The target was the starvation-inducible DNA-binding protein.

Target sequence: MKINIGLSQDTLKQVNDLLNAFLADQHVLYIKTRKYHWNVAGPSFLEYHEFFESQYKQLEAAIDEVAERIRTLGGRPLSTMEDFLKNTSLKEDKSAEVKTADMFQRLLDDHEQTIRELREDINKCEELEDAGTADFLTALMEAHEKMAWMLRKYLS

Starting minibinder sequence: GEYERFRREMARSLEPIMADPEFREEFLEIRGDFKEELAARGGSVDDPELIEANPELRHALFIFARKFRALVYDFERANQ

The two are predicted to dock like this:
């Protein structure tokens, strides 16, 4: 069934493509945050363990919101690990051992990259006259900015 | 067009990346993936008009451009 909400089919395709790329990034970031939650050790273990949990729960909620936005716009969310890896600009962390400071730094770098990409995507949505998606992504960008700030404070 | 603008963007940044073996390897991997995605959908880097006209080929370009910009950022940080 075609959607008739005032956006062309080409616009809907472009918006859903950028939403799916973001969805892919969110899954990689989610898994990395869970990896660090499982593996953090040493002084302040419990605080870091709980901190990583709070962040991946925020990412889990964002993942659902993005996938449902894609559906709202008539698209199909990516749903396989292979597709997430093909569409993400983030890198998995394949290291067997990661120092706590590196966990924070690697997550910070990923959030900052996500923020930069969200800023470009917001501008694209504005050019395409999709104010709803621009607003939706702006809220997510602000959430990532706060998560990045929290990570940055642990590295100070 | 969009592809032509991206090729100019890439040309400005690519030479130092290709001189660094680790970053060169990463670039060649993402470029290879891009070529495979184009070929799977009947496109080619040699047909920029088709890339710009076909939504699925434009998506492949979008993904390649995002990965390349991330690579450039990483390279610049490693060499500051």

All structures and binding outcomes described here were predicted by computation, not measured.

The first variant changed binder isoleucine 63 to leucine, and predicted binding was maintained. Both side chains rested against target Asn87 from the binder's helix 4, suggesting that either branched shape suited the site. Elsewhere, binder Arg69 gained a salt bridge to target Glu117, while binder His59 and Lys67 lost contacts with target Asn87 and Ser89, respectively. The starting sequence remained the working design.

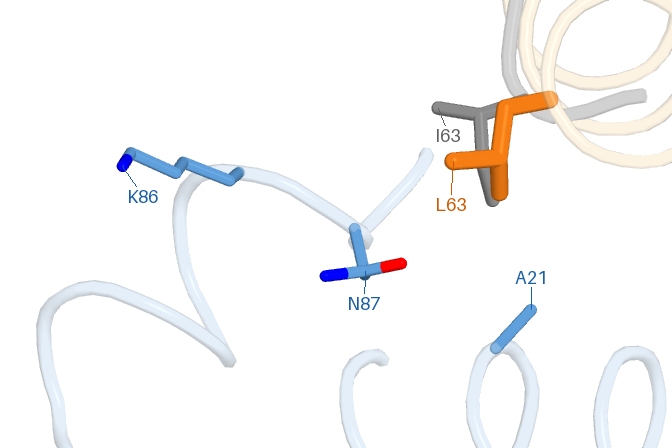
Binder isoleucine 63 to leucine, with the old side chain in gray, the new one in orange, and target Ala21, Lys86 and Asn87 in blue. These views use one predicted model apiece and draw its polar contacts as dashes; the text counts only contacts that most of the models share.

For binder tyrosine 73 to arginine, also in helix 4, the binding prediction was a loss. Tyrosine had lain against target Arg116. Arginine kept that contact and added a salt bridge to target Glu120, but brought its positive charge close to that of Arg116. Repulsion probably outweighed the new pairing, and Tyr73 was retained.

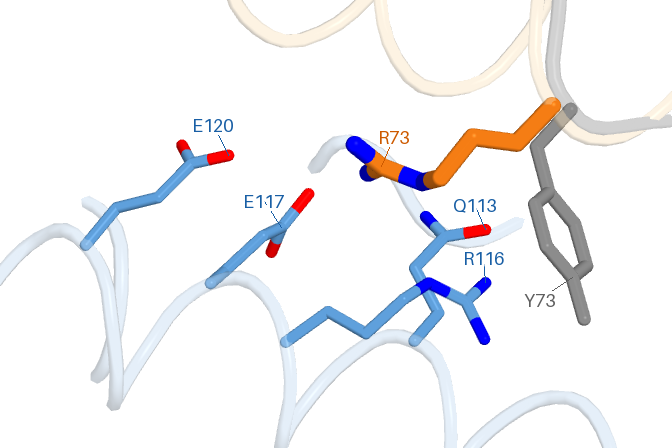
Binder tyrosine 73 to arginine, with target Gln113, Arg116, Glu117 and Glu120.

Changing binder glutamate 37 to aspartate, in helix 2, gave a neutral computed binding outlook. Glutamate had only grazed target Lys86, and the shorter aspartate made no lasting contact. There was apparently little to lose, and the substitution was not adopted.

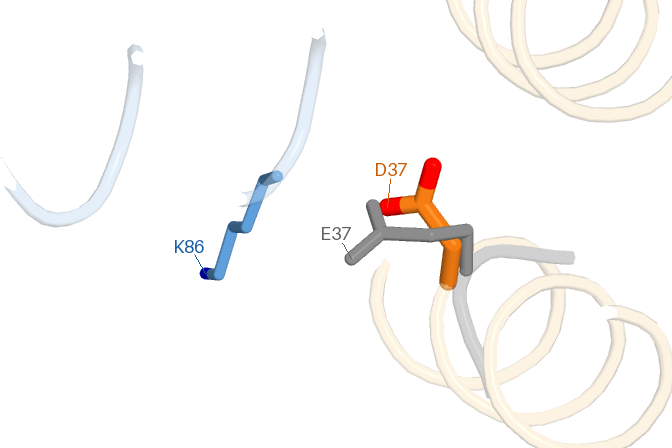
Binder glutamate 37 to aspartate, with target Lys86.

With binder glutamate 49 to alanine, the modelled association seemed to hold. Neither residue engaged the target from this helix 3 position, which probably explained why removing the charge mattered little. The working design was unchanged.

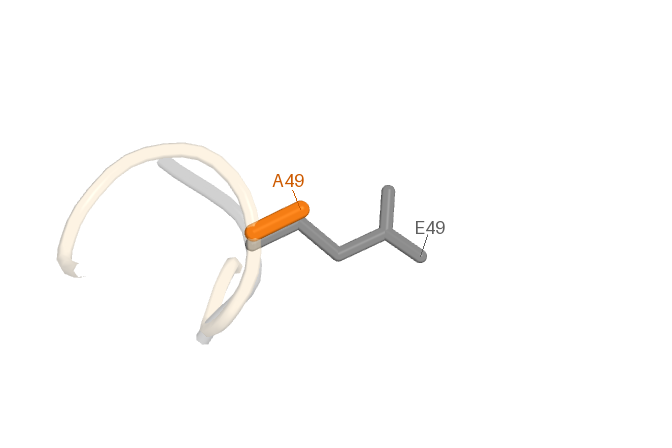
Binder glutamate 49 to alanine, with no target residue near enough to be drawn.

With binder histidine 59 to isoleucine, isoleucine 63 to glutamate and arginine 77 to asparagine applied together in helix 4, predicted binding was greatly reduced. His59 had touched target Asp17 and hydrogen-bonded to target Asn87, Ile63 had leaned on that same asparagine, and Arg77 had paired with target Asp109. The variant could not be placed reliably on the target, so its contacts were unknown and no single substitution could be blamed. It was discarded.

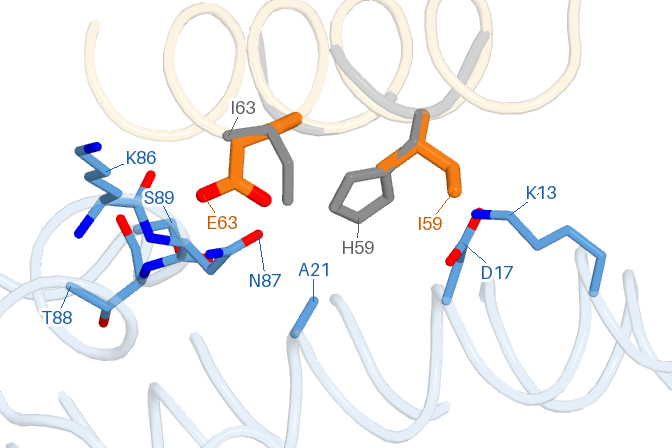
Binder histidine 59 to isoleucine and isoleucine 63 to glutamate, overlaid on the earlier design's pose, with target Asp17, Ala21 and Asn87.

The binding prediction for binder alanine 70 to arginine, in helix 4, was no change. Alanine had scarcely reached target Ser89 and Gln113, whereas arginine lay against Gln113 and formed a salt bridge with target Asp110. Binder Arg66 gained bonds to target Glu120 and the Glu117 backbone but released Asp25, and binder Arg58 and Phe62 lost target Asp10 and Leu18, respectively. Gains and losses appeared to cancel, and Ala70 stayed.

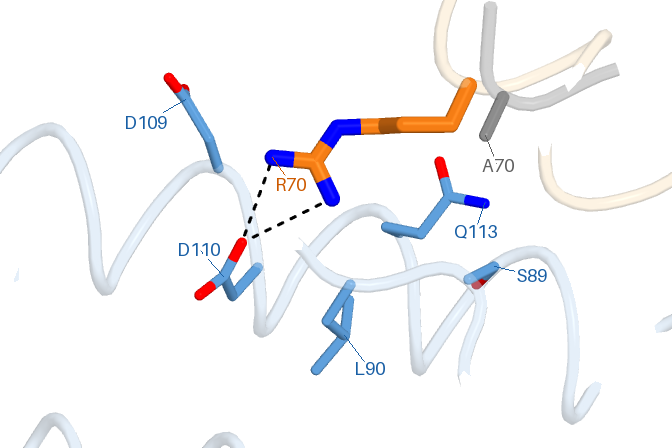
Binder alanine 70 to arginine, with target Ser89, Asp110 and Gln113.

For binder histidine 59 to phenylalanine, the computed binding outlook was positive. The new ring gave up the hydrogen bond to target Asn87 but packed across target Asp17, Asn20 and Asn87. Binder Ile63 also reached target Ala21, although binder Glu56 lost its salt bridge to target Lys13. Broader packing plausibly outweighed the lost polar bonds, even on this polar patch. The variant became the working design.

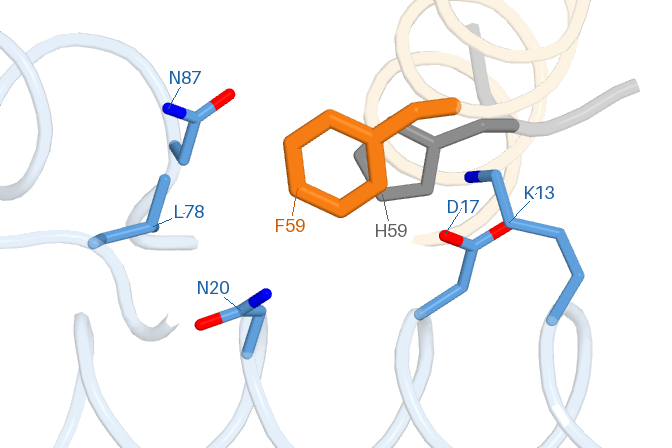
Binder histidine 59 to phenylalanine, with target Lys13, Asp17, Asn20 and Asn87.

With binder phenylalanine 59 to methionine, phenylalanine 62 to tyrosine and arginine 66 to valine, all in helix 4, the modelled association deteriorated sharply. Met59 kept target Asp17 but lost Asn20 and Asn87. Tyr62 still covered target Leu18 and Ala21, exchanging contact with Asp17 for a hydrogen bond to Asp121. Val66 merely touched target Glu117, where arginine had also packed against Ala21 and formed salt bridges with Asp25, Glu117 and Asp121. Leaving this acidic cluster unpaired was a likely cost, though it was not isolated here. The variant was dropped.

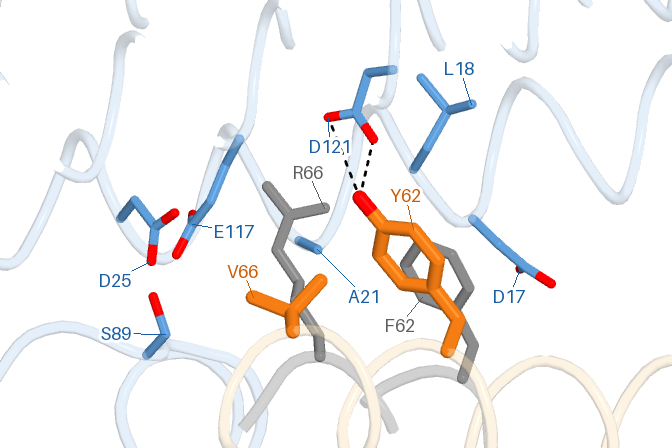
Binder arginine 66 to valine and phenylalanine 62 to tyrosine, with target Leu18, Ala21, Asp25, Glu117 and Asp121.

When binder isoleucine 63 to glutamine, arginine 66 to valine and tyrosine 73 to glutamine were combined, expected binding was much weaker. The replaced residues had supplied packing against target Ala21, Asn87 and Arg116, as well as the charge facing the acidic cluster. No dependable arrangement of the complex emerged, and the individual effects could not be separated. None of the substitutions was kept.

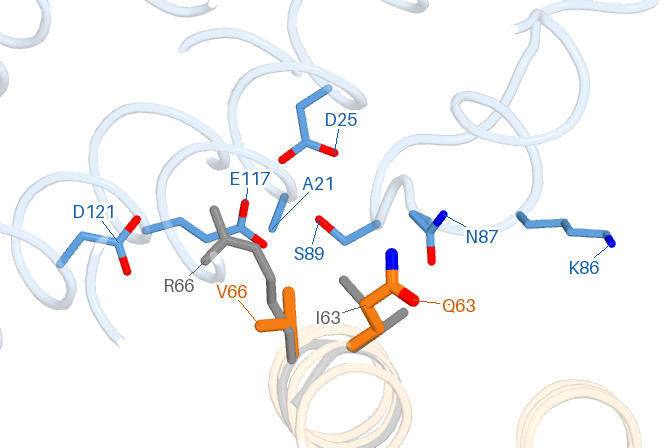
Binder arginine 66 to valine and isoleucine 63 to glutamine, overlaid on the earlier design's pose, with target Ala21, Asp25, Asn87, Glu117 and Asp121.

The prediction for binder glutamate 37 to tyrosine, isoleucine 63 to histidine and tyrosine 73 to aspartate was a large loss of binding. In the working design, Glu37 now formed a salt bridge with target Lys86, Ile63 contacted target Ala21 and Asn87, and Tyr73 met target Arg116. The variant's position on the target was too uncertain to show what replaced these interactions, and it was set aside.

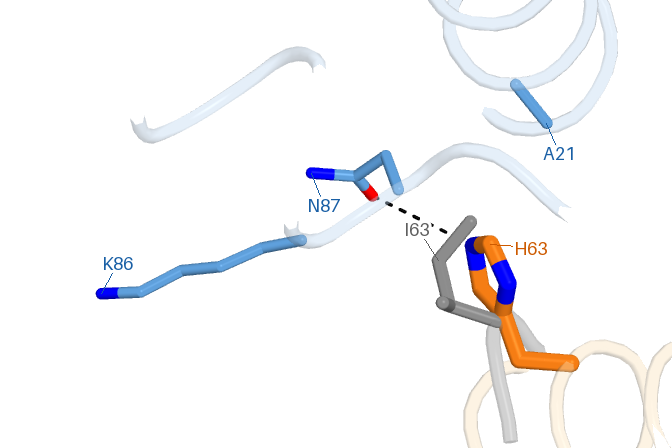
Binder isoleucine 63 to histidine, with target Ala21, Lys86 and Asn87.

Combining binder glutamate 37 to methionine, phenylalanine 59 to tryptophan and phenylalanine 62 to aspartate gave a strongly negative computed binding outlook. Met37 lost the salt bridge to target Lys86 and only brushed Asn87. Trp59 kept target Asp17 but traded Asn20 and Asn87 for Leu18 and Ala21, while Asp62 held no stable contact. Binder Pro55, Arg58 and Ile63 also lost interactions. A carboxylate probably suited the target's nonpolar Leu18 and acidic Asp17 poorly, but the other substitutions may have contributed. The working design stood.

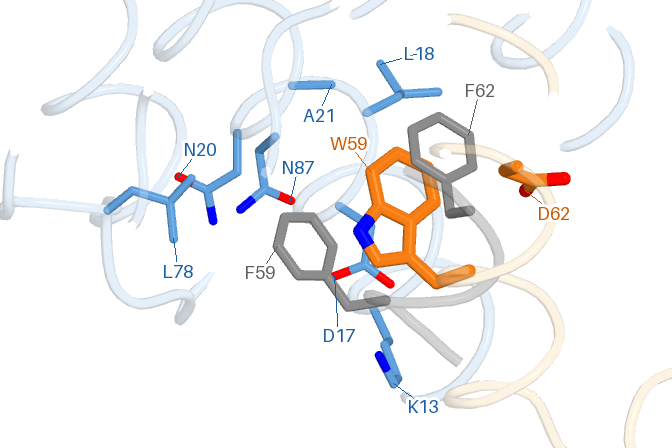
Binder phenylalanine 59 to tryptophan and phenylalanine 62 to aspartate, with target Asp17, Leu18, Asn20, Ala21 and Asn87.

With binder glutamate 37 to arginine, the modelled association seemed to improve. The salt bridge to target Lys86 gave way to packing against that lysine and a hydrogen bond to target Asn87. Arginine's reach and hydrogen-bond donors apparently served this site better than an opposite charge did. The substitution was carried forward.

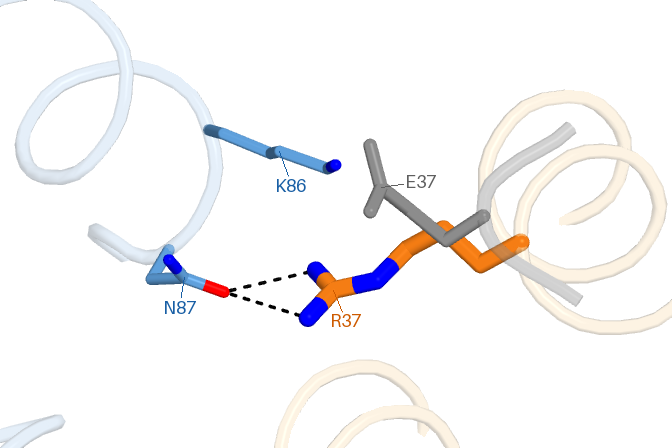
Binder glutamate 37 to arginine, with target Lys86 and Asn87.

With binder glutamate 2 to tyrosine, phenylalanine 62 to methionine and arginine 77 to asparagine applied, predicted binding was maintained. Position 2, in helix 1, lost its salt bridge to target Lys124, and position 77 lost its pairing with target Asp109. Met62 kept target Asp17 and Leu18 but not Ala21. Meanwhile, binder Arg37 bonded to the backbone of target Lys86, and binder Glu56 regained target Lys13. The lost salt bridges were presumably either minor or compensated. The variant was not adopted.

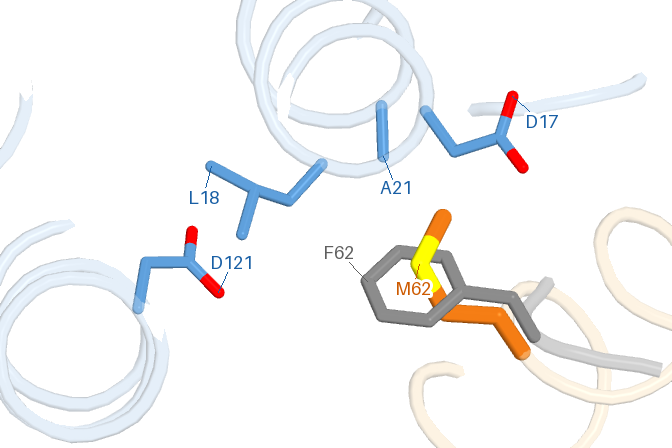
Binder phenylalanine 62 to methionine, with target Asp17, Leu18, Ala21 and Asp121.

For binder arginine 37 to tyrosine, the binding prediction was a loss. Tyrosine made no persistent contact, giving up both the packing against target Lys86 and the hydrogen bond to target Asn87. Its rigid ring probably could not follow the path of the flexible arginine, which was retained.

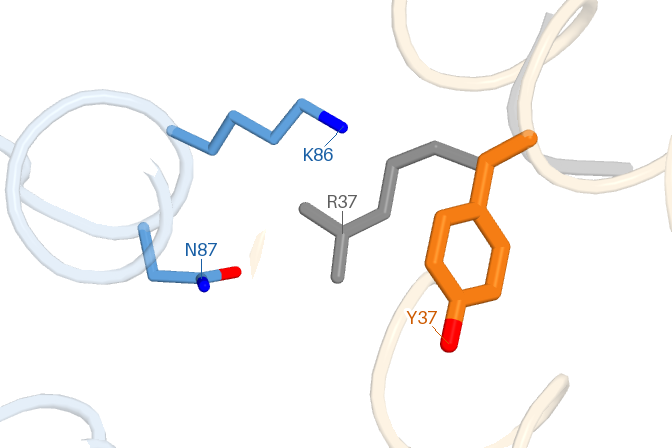
Binder arginine 37 to tyrosine, with target Lys86 and Asn87.

Together, binder aspartate 20 to asparagine, phenylalanine 62 to leucine and alanine 65 to serine gave a positive computed binding outlook. Binder positions 20, in a loop, and 65, in helix 4, had no stable target contact before or after. Leu62 kept target Asp17 and Leu18 but no longer reached Ala21. Binder Arg37 gained a hydrogen bond to the backbone of target Lys86, and binder Phe59 lost target Asn20. These contacts did not clearly explain the gain, and no substitution could be credited alone. All three entered the working design.

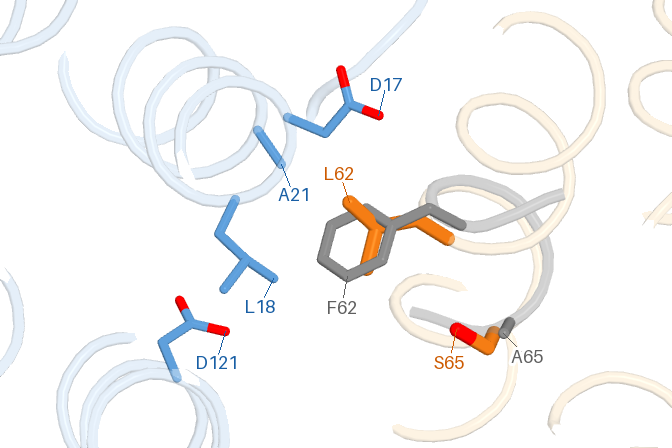
Binder phenylalanine 62 to leucine and alanine 65 to serine, with target Asp17, Leu18, Ala21 and Asp121.

With binder arginine 66 to methionine, the modelled association deteriorated greatly, and no reliable placement on the target remained. Methionine is long and flexible but uncharged, so it could not replace the salt bridges to target Asp25, Glu117 and Asp121. Together with the earlier valine variants, this single substitution suggested that charge pairing here anchored the interface. Arg66 was kept.

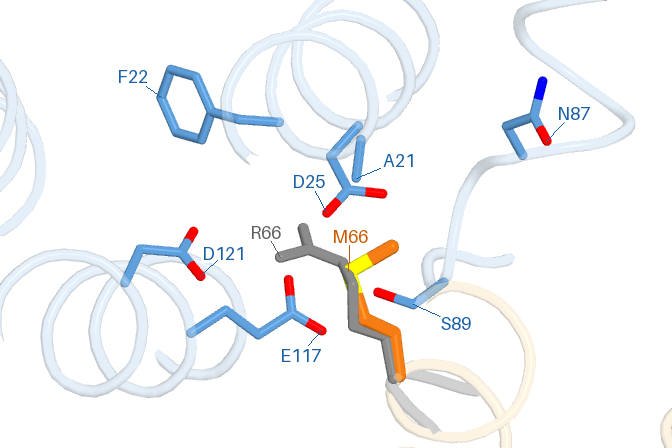
Binder arginine 66 to methionine, overlaid on the earlier design's pose, with target Ala21, Asp25, Glu117 and Asp121.

With binder arginine 58 to alanine applied in helix 4, expected binding was reduced. The salt bridge to target Asp10 disappeared, and alanine offered nothing in its place. New contacts from binder Arg37 to target Lys86 and from the binder's Pro55 backbone to target Lys13 apparently did not compensate. Arg58 stayed.

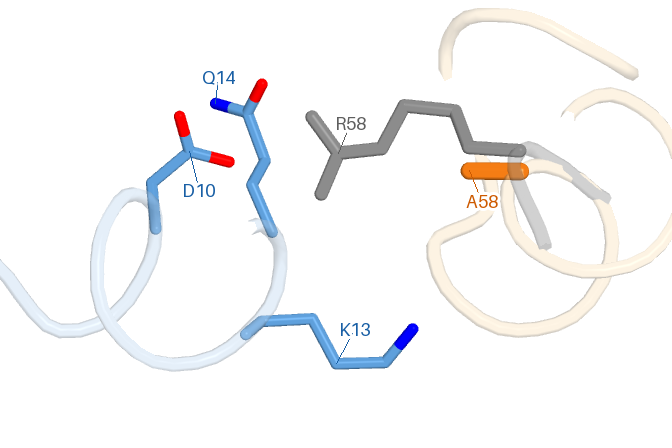
Binder arginine 58 to alanine, with target Asp10, Lys13 and Gln14.

The prediction for binder lysine 67 to tyrosine, in helix 4, was a large loss of binding. Like lysine, tyrosine hydrogen-bonded to the backbone of target Lys86 and lay against Ser89, and it added a bond to the backbone of target Thr88. Elsewhere, binder Arg58 gained contact with target Gln14, and binder Asp74 lost a salt bridge to target Lys91. The contacts did not account for so large a decline, although the added bulk or lost charge may have mattered. The substitution was rejected.

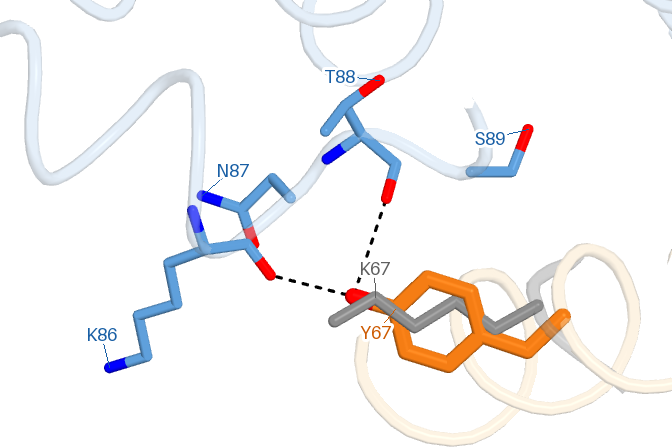
Binder lysine 67 to tyrosine, with target Lys86, Asn87, Thr88 and Ser89.

The best design overall carried aspartate 20 to asparagine, glutamate 37 to arginine, histidine 59 to phenylalanine, phenylalanine 62 to leucine and alanine 65 to serine. It was predicted to bind far better than the starting minibinder, and its interface was modelled with confidence.

Final sequence: GEYERFRREMARSLEPIMANPEFREEFLEIRGDFKERLAARGGSVDDPELIEANPELRFALLIFSRKFRALVYDFERANQ

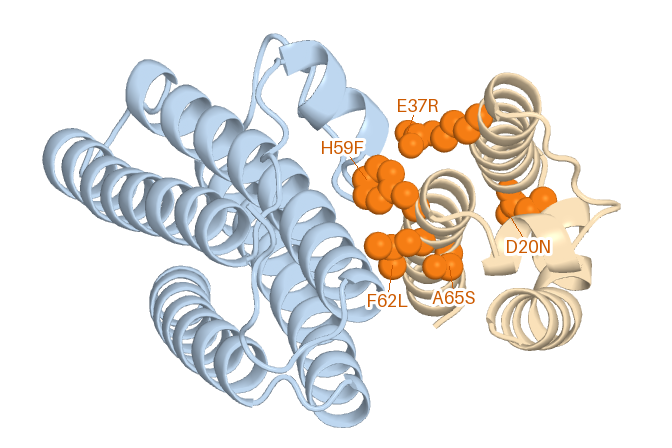
The whole final complex, with the target in pale blue, the binder in pale orange and the side chains that differ from the start as orange spheres.

Overall, the predictions favored an interface carried by binder helix 4, with positive side chains facing the target's acidic residues. The clearest case was binder Arg66 against target Asp25, Glu117 and Asp121, followed by binder Arg58 against target Asp10. They also favored binder Lys67 beside target Lys86 and Ser89, and, from helix 2, a long hydrogen-bond donor, Arg37, reaching target Lys86 and Asn87. For packing, they preferred phenylalanine at binder position 59, over target Asp17 and Asn87, and tyrosine at 73, against target Arg116. Nonpolar side chains suited binder position 62, facing target Leu18, although it was only changed in combination, and isoleucine or leucine served at 63, facing target Asn87.

The predictions disfavored removing the binder's arginines at 58 or 66, placing arginine at 73 beside target Arg116, and introducing tyrosine at binder positions 37 or 67. Combinations that put aspartate at 62 or a polar residue at 63 also fared poorly. An added salt bridge or hydrogen bond did not by itself improve predicted binding when it came with a nearby like charge or the loss of other contacts.